# Antibody mutations at a helical surface of a DUF1492 domain-containing protein

The antibody Fv covered a largely helical surface of its target, a DUF1492 domain-containing protein. One stretch of helix presented a lysine and several glutamates, another offered leucines and isoleucines among small polar residues, and a third ended in an aspartate beside a loop. All structures and effects on binding described here were computed by a predictive model, and none was measured in the laboratory.

Target sequence: MTKEELKEYTVLKDEVVQLEEQIVFWEERKTSIKSQIISDMPRAEGESKELIDILVRIEDTIKNLNKKTNKLIKKISEIEDTIESLGATERVLMRYRYIDNLKMFQIAQKMNYSERQANNIHSKALKKIA

Starting design: VH: QVQLVQSGAEVKKPGSSVKVSCKASGYNFDRYDIHWVRQAPGQGLEWIGVIDPERDRRAYNQKFKGRATITADKSTSTAYMELSSLRSEDTAVYYCARGFFGFSILLRGLDVWGQGTLVTVSS VL: QIQLTQSPSSLSASVGDRVTITCSASSSDEQGYWYQQKPGKAPKAWIYKADFKKSGVPSRFSGSGSGTDYTLTISSLQPEDFATYYCQQSSLNSSTFGGGTKVEIK

Predicted structure:
Amino acid sequence: MTKEELKEYTVLKDEVVQLEEQIVFWEERKTSIKSQIISDMPRAEGESKELIDILVRIEDTIKNLNKKTNKLIKKISEIEDTIESLGATERVLMRYRYIDNLKMFQIAQKMNYSERQANNIHSKALKKIA
Amino acid sequence: QVQLVQSGAEVKKPGSSVKVSCKASGYNFDRYDIHWVRQAPGQGLEWIGVIDPERDRRAYNQKFKGRATITADKSTSTAYMELSSLRSEDTAVYYCARGFFGFSILLRGLDVWGQGTLVTVSS
Amino acid sequence: QIQLTQSPSSLSASVGDRVTITCSASSSDEQGYWYQQKPGKAPKAWIYKADFKKSGVPSRFSGSGSGTDYTLTISSLQPEDFATYYCQQSSLNSSTFGGGTKVEIK
Repeated sequence: MTKEELKEYTVLKDEVVQLEEQIVFWEERKTSIKSQIISDMPRAEGESKELIDILVRIEDTIKNLNKKTNKLIKKISEIEDTIESLGATERVLMRYRYIDNLKMFQIAQKMNYSERQANNIHSKALKKIA
Repeated sequence: QVQLVQSGAEVKKPGSSVKVSCKASGYNFDRYDIHWVRQAPGQGLEWIGVIDPERDRRAYNQKFKGRATITADKSTSTAYMELSSLRSEDTAVYYCARGFFGFSILLRGLDVWGQGTLVTVSS
Repeated sequence: QIQLTQSPSSLSASVGDRVTITCSASSSDEQGYWYQQKPGKAPKAWIYKADFKKSGVPSRFSGSGSGTDYTLTISSLQPEDFATYYCQQSSLNSSTFGGGTKVEIK
């Protein structure tokens, strides 16, 4: 598995988070419109159309979310299978780098290594899984 | 290794509060949700709530809203669940668990579980 | 709010039997998860999102289903499969577990 393939997980994860944030946003707007509708007063036609449009957007976003999540699950399984053959220290570092998206200086701090030691471990791990 | 280690068992009187800790190691704590789940003796699993530590975003099971408070301390990689106004029905093992995908409220398998904390509520 | 009906609540079967556990949700959430729990232990993630097995899960375990209905199948029951199995589904602001299925070996 290449370094570029390892980096794909973070991109997929960010897309999933963005889709979930969109769902939260539209669910909140849907709730606001429904509260206005339950009054005894007449409703403007534009509010009913907006509610329908929001419901369609939520449904479409959930469909996209399901597709991206299936890719995300597959990608993390491939990463975990690939790194399983590495030593314990290498696996922890590779998870920090490619699953948790930490920078090498952050990883070094968390693992009590110098940046040079962390970079050496990283390079060796990449060569082993190439 | 990814690990969640919880605080020890507690015995509490009715009407008091309990705060259970969950210390994470081996992964970036900020990037994953922490869920709390309980199991009364001989019973099934019951979801209490979730926190996203990076955004400090929370959701609770309606049953526990008003009594449960879930917090996180990113500097110590530790999540907490506090349950107030304890009753005998709150006697259970309380688990913390990591959300599989991080940051997702909707799409959570719980891939790593703490060892559990027995909370006993008795007079 | 998701309601999750898991069946059966318990079963007893012989080694080598095919076992099927079902989970039905009140809404179409499409995120079914399965957990194995042995007595005195925390639950373990077993199957993700209907049919993706956790690493280390034996090949005799399989998940299937979509929408509101999910199944967990053990193709040839083994003595170490004695456990309680839970399904889980979630929505935007909540999560729910099924009632559990206790599997006992005859």

Residues were numbered sequentially along each chain. Antibody residues carry the prefix HC (heavy chain) or LC (light chain), and residues without a prefix belong to the target. Each variant was made from the running best, initially the starting design, and compared with it.

## Variant 1: LC E30D

LC Glu30, in CDR-L1, only grazed the target's Asn66. Shortening it to aspartate was predicted to be harmless but no improvement, and the starting design was kept. LC Asp30 found no steady partner, and HC Asn28 lost its backbone hydrogen bond to Asp100. The faint contact with Asn66 had probably contributed little.

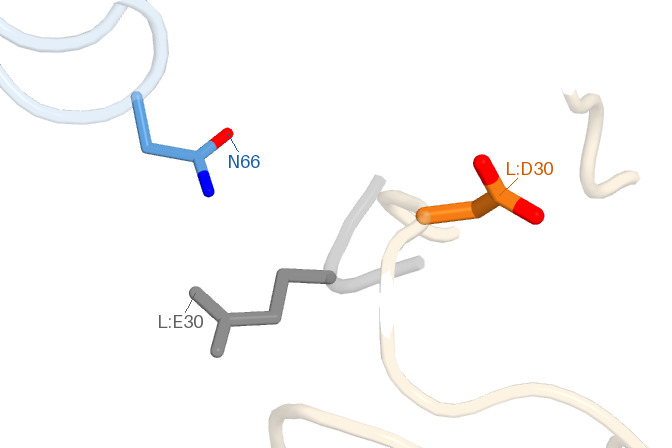
LC E30D near the target's Asn66, with the old side chain in gray, the new one in orange and target residues in blue. In every panel, a dashed line is a polar contact in that particular model; a bond that most other predictions lack is treated as absent in the text.

## Variant 2: HC G26K + N28F + R108W

In CDR-H1, HC Gly26 brushed Tyr96, while HC Asn28 lay against Asp100 and formed a backbone hydrogen bond to it. HC Arg108, in CDR-H3, had no steady contact. The three mutations were strongly favored by the calculation, and this variant became the running best.

HC Phe28 kept the backbone bond and extended its packing to Leu102 and Lys110. HC Trp108 settled against Thr69, whereas HC Lys26 still only brushed Tyr96. Elsewhere, HC Arg31 and LC Lys49 gained hydrogen bonds to the Asp100 backbone and Thr69, respectively, and HC Arg55 lost its salt bridge with Glu21. The new rings probably helped by covering nonpolar surface, although no mutation was tested alone.

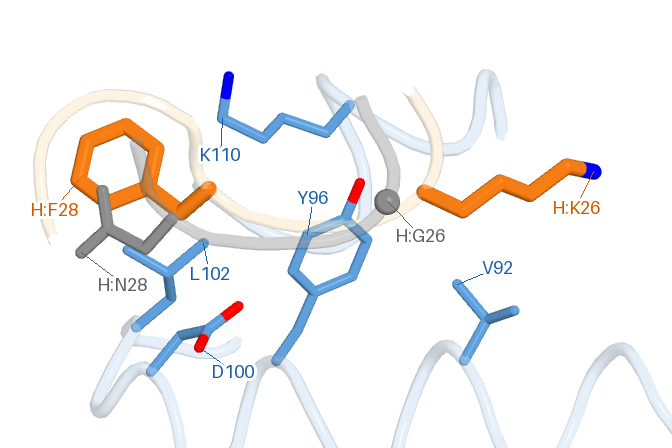
HC N28F and G26K with the target's Val92, Tyr96, Asp100, Leu102 and Lys110.

## Variant 3: HC Y27K + R31H + F101R + W108Q

HC Tyr27 lightly touched Tyr96 and Asp100, and HC Arg31 bonded to the Asp100 backbone. In CDR-H3, HC Phe101 rested on Leu72 and HC Trp108 on Thr69. Replacing all four was predicted to be very harmful. The antibody could not be placed with confidence, so no new contacts could be assigned. Putting a charged arginine against nonpolar Leu72 was one plausible cause.

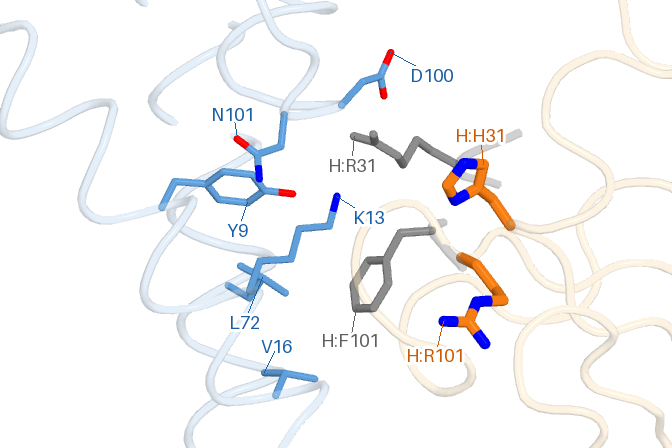
HC F101R and R31H with the target's Lys13, Val16, Leu72 and Asp100.

## Variant 4: HC Y27K + F28Y + S104M + I105L

These mutations altered HC Tyr27, at the fringe of Tyr96, and HC Phe28, which covered Asp100, Leu102 and Lys110. In CDR-H3 they replaced HC Ser104, hydrogen-bonded to Glu20, and HC Ile105, lying against Glu20 and Val24. The calculation strongly disfavored the set. No reliable binding geometry emerged, and the damage could not be traced to either loop.

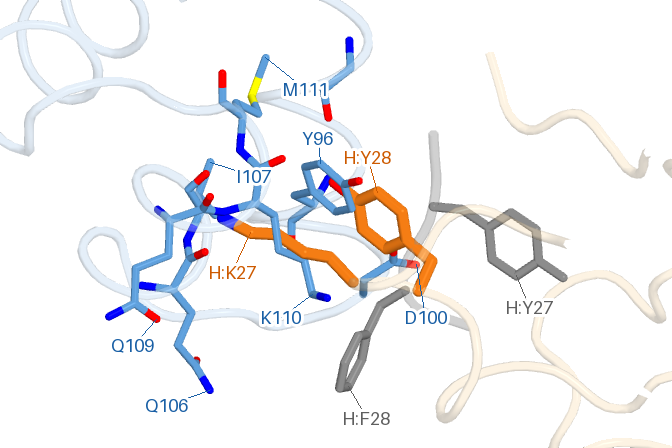
HC F28Y and Y27K, laid onto the earlier design's pose, near the target's Tyr96, Asp100 and Lys110.

## Variant 5: HC K26G + F28T + S104V + I105P

HC Lys26, beside Tyr96, reverted to glycine, and threonine replaced the HC Phe28 ring over Leu102 and Lys110. HC Ser104 and HC Ile105, both partners of Glu20, became valine and proline. This combination was predicted to be harmful.

HC Thr28 added a hydrogen bond to Asp100 but reached neither Leu102 nor Lys110. HC Val104 met Glu20 without bonding to it, and HC Pro105 kept only a glancing contact there. The extra hydrogen bond apparently could not repay the losses in both loops.

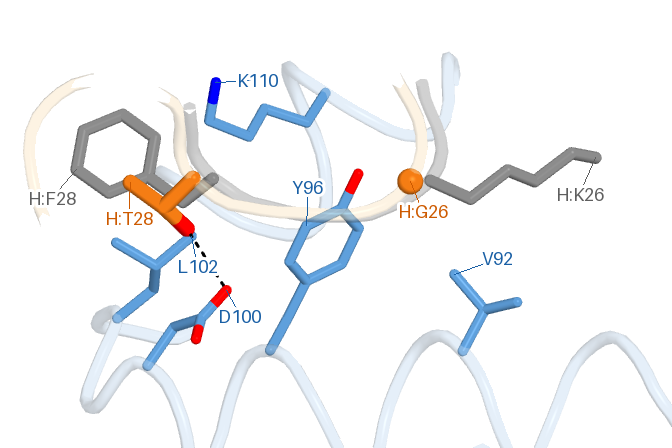
HC F28T and K26G with the target's Tyr96, Asp100, Leu102 and Lys110.

## Variant 6: LC Y48V + K49L + F52V

The framework residue LC Tyr48 had no steady partner. In CDR-L2, LC Lys49 hydrogen-bonded to Thr69 and lay along Ile73, while LC Phe52 spanned Asn70, Ile73 and Lys74. Making all three aliphatic was heavily disfavored by the calculation.

LC Val48 scarcely reached Ile73, LC Leu49 contacted Asn70 and Ile73 without a hydrogen bond, and LC Val52 retained only Lys74. This partly polar stretch of helix seemed to suit a hydrogen-bond donor and a broad ring better than compact nonpolar groups.

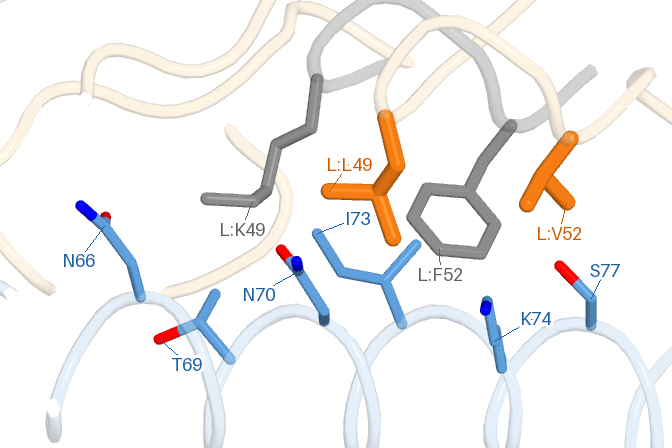
LC K49L and F52V with the target's Thr69, Asn70, Ile73 and Lys74.

## Variant 7: HC F28S + Y32N + S104L

HC Phe28 and HC Tyr32 both pressed against Asp100 and hydrogen-bonded to it, while HC Ser104 bonded to Glu20. Their joint mutation was predicted to be severely harmful, and the modelled complex became uncertain. Removing both rings may have stripped CDR-H1 of its hold around Asp100, though the leucine beside acidic Glu20 could also have mattered.

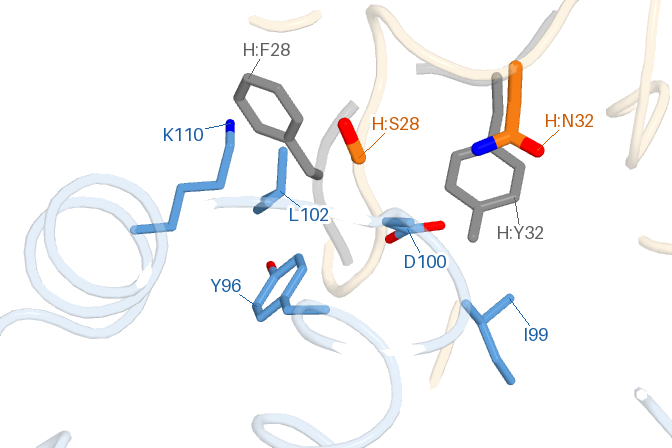
HC F28S and Y32N with the target's Ile99, Asp100, Leu102 and Lys110.

## Variant 8: HC Y27V + S104P + I105P + LC F52V

Valines replaced HC Tyr27, which skimmed Tyr96 and Asp100, and LC Phe52, which covered Asn70, Ile73 and Lys74. Prolines replaced HC Ser104 and HC Ile105 at Glu20. The variant was strongly disfavored by the calculation and yielded no trustworthy structure. Consecutive prolines restrict the backbone and remove its amide hydrogens, which may have compounded the loss of the rings.

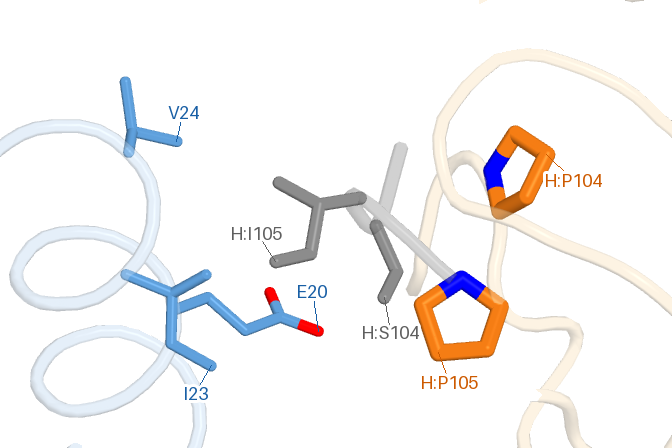
HC I105P and S104P, laid onto the earlier design's pose, near the target's Glu20, Ile23 and Val24.

## Variant 9: HC F28L + F101W + S104R + LC E30D

This variant changed HC Phe28 at the Asp100 patch, HC Phe101 on Leu72, HC Ser104 at Glu20, and LC Glu30, which in the running best leaned on Asn66. It was predicted to be very harmful, and the antibody's position was left unresolved. The bulkier tryptophan and arginine might have crowded CDR-H3, but no contacts were available to confirm this.

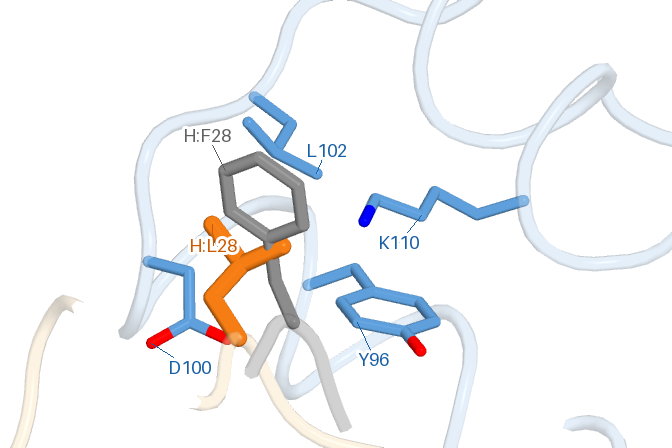
HC F28L with the target's Tyr96, Asp100, Leu102 and Lys110.

## Variant 10: HC F28N + R31N + I105P + LC E30D

Asparagines replaced HC Phe28 and HC Arg31, both bonded to Asp100. HC Ile105, on Glu20 and Val24, became proline, and LC Glu30, on Asn66, was shortened. The calculation disfavored the result.

Both hydrogen bonds to Asp100 survived, but HC Asn28 fell short of Lys110, and neither HC Pro105 nor LC Asp30 held a steady contact. Reduced packing was the likely cost, even though HC Ser104 now also rested against Glu20.

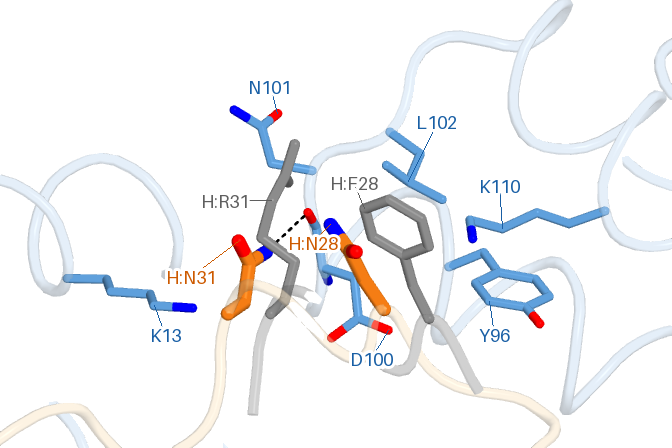
HC F28N and R31N with the target's Lys13, Asp100, Leu102 and Lys110.

## Variant 11: HC F28T + R31N + S104V

HC Phe28 and HC Arg31 at Asp100 were mutated together with HC Ser104 at Glu20. The change was predicted to be harmful. HC Thr28 and HC Asn31 both bonded to Asp100, but the packing against Leu102 and Lys110 disappeared. HC Val104 hardly met Glu20, and HC Ile105 also slipped off it. As in variant 5, polar bonds to Asp100 seemed unable to offset the contacts given up.

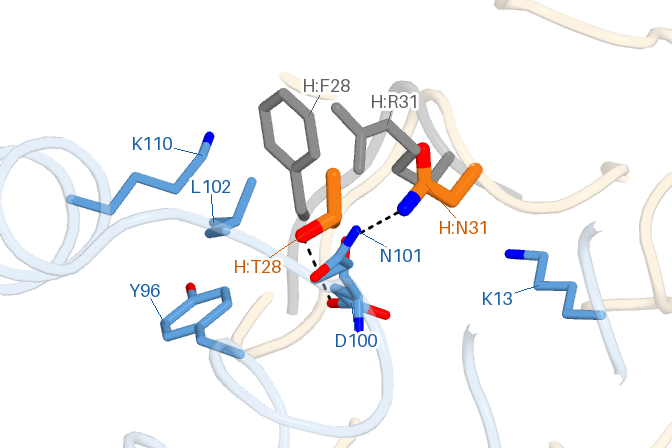
HC F28T and R31N with the target's Lys13, Asp100, Leu102 and Lys110.

## Variant 12: HC F100Y

HC Phe100, in CDR-H3, sat against Ile76, and the mutation added only a hydroxyl to its ring. This was strongly disfavored by the calculation.

HC Tyr100 still contacted Ile76, but its surroundings shifted. HC Phe101 reached Val16 and Val17 and HC Arg55 regained its salt bridge, while LC Lys49 and LC Phe52 lost packing against Thr69 and Asn70, respectively. These mixed changes did not explain so large a penalty. Burying a polar hydroxyl at a nonpolar site was one possible reason.

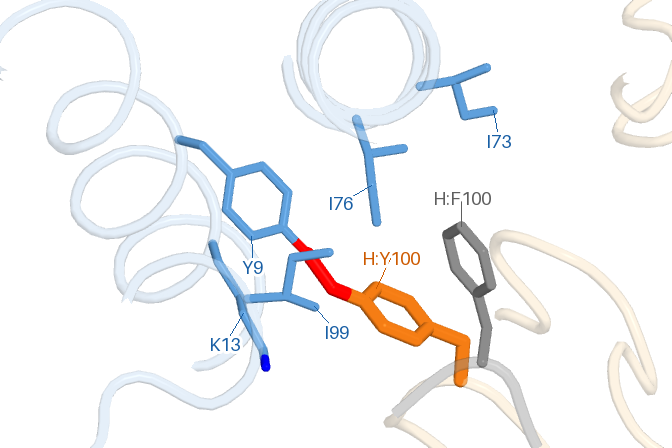
HC F100Y with the target's Tyr9, Lys13, Ile73, Ile76 and Ile99.

## Variant 13: HC F103D

HC Phe103, also in CDR-H3, made only marginal contact with Glu20. Exchanging it for aspartate was predicted to be helpful, and the mutation joined those of variant 2 in the running best.

HC Asp103 itself only grazed Lys13 and Val17. Around it, however, HC Gly102 gained a backbone hydrogen bond to Lys13, HC Phe100 reached Ile73, and HC Leu106 met Glu20. Trading an underused ring for a negative charge near a lysine probably helped to seat the loop.

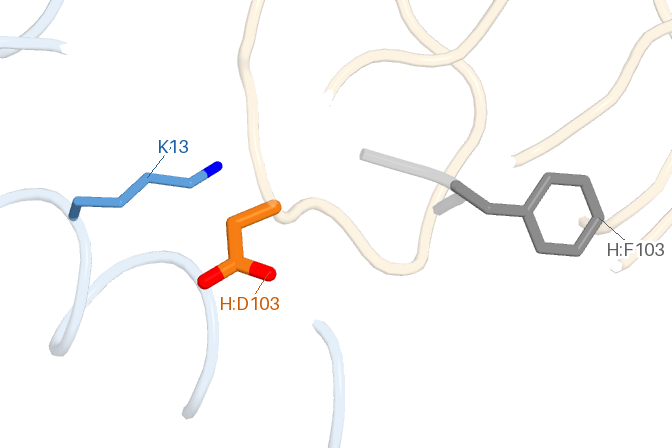
HC F103D near the target's Lys13, with the old binder laid onto the new pose.

## Variant 14: HC F100L + G102P + I105L + LC S55T

HC Phe100 now lay against Ile73 and Ile76, and HC Gly102 bonded to Lys13. HC Ile105 contacted Glu20 and Glu21, with a backbone bond to the former, while LC Ser55, in CDR-L2, had no steady partner. The calculation favored the four mutations, and all were carried forward.

HC Leu100 kept Ile73, HC Pro102 rested against Lys13, and HC Leu105 preserved the isoleucine's contacts. LC Thr55 gained a hydrogen bond to Asp81, HC Asp103 formed a salt bridge with Lys13, and HC Phe101 traded Ile73 for Val16. Together these gains apparently outweighed the lost hydrogen bonds from HC Ser104 to Glu20 and LC Lys49 to Thr69, although no single mutation could be credited.

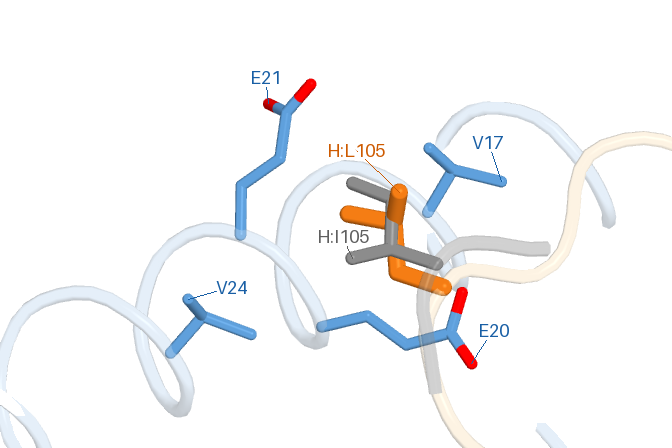
HC I105L with the target's Val17, Glu20, Glu21 and Val24.

## Variant 15: HC F101P

HC Phe101 bridged Val16 and Leu72. Proline in its place was predicted to be very harmful, leaving no dependable model of the complex. The ring probably anchored CDR-H3 between these nonpolar residues, consistent with the variants carrying arginine or tryptophan here, though proline may also have distorted the loop.

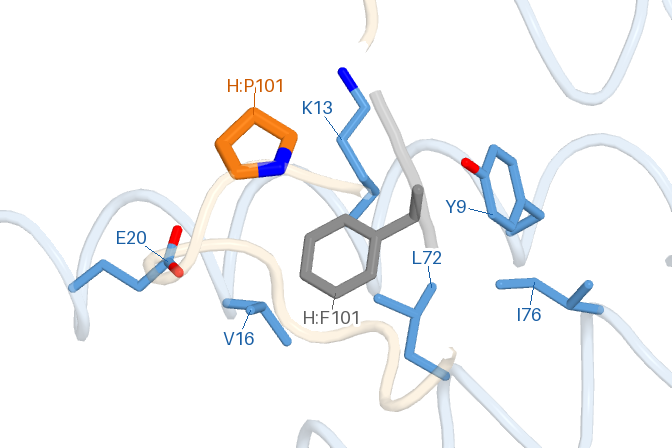
HC F101P, laid onto the earlier design's pose, near the target's Val16, Leu72 and Ile76.

## The resulting design and the target's preferences

Variant 14 was the overall best, and the calculation strongly favored it over the starting design. It carried HC G26K + N28F + F100L + G102P + F103D + I105L + R108W and LC S55T.

Final design: VH: QVQLVQSGAEVKKPGSSVKVSCKASKYFFDRYDIHWVRQAPGQGLEWIGVIDPERDRRAYNQKFKGRATITADKSTSTAYMELSSLRSEDTAVYYCARGLFPDSLLLWGLDVWGQGTLVTVSS VL: QIQLTQSPSSLSASVGDRVTITCSASSSDEQGYWYQQKPGKAPKAWIYKADFKKTGVPSRFSGSGSGTDYTLTISSLQPEDFATYYCQQSSLNSSTFGGGTKVEIK

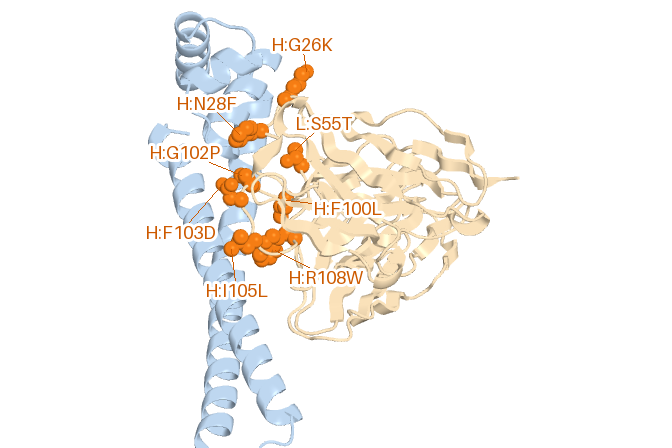
The final complex, with the target in pale blue, the antibody in pale orange and side chains that differ from the start as orange spheres.

The predictions favored a nonpolar core in CDR-H3, with HC Phe101 across Val16 and Leu72, leucine or phenylalanine at HC position 100 against Ile73, and HC Trp108 over Leu65 and Thr69. Beside that core, they favored an acidic residue at HC position 103 facing Lys13, and leucine or isoleucine at HC position 105 with its backbone free to bond to Glu20. On the flanks, they preferred HC Phe28 over Leu102 and Lys110, HC Tyr32 bonded to Asp100, and LC Lys49 and LC Phe52 around Ile73.

The clearest changes to avoid, each tested alone, were tyrosine at HC position 100 and proline at HC position 101. Evidence from combined mutations also weighed against small residues at HC position 28, any tested replacement of HC Ser104, proline at HC position 105, and aliphatic substitutes for LC Lys49 and LC Phe52.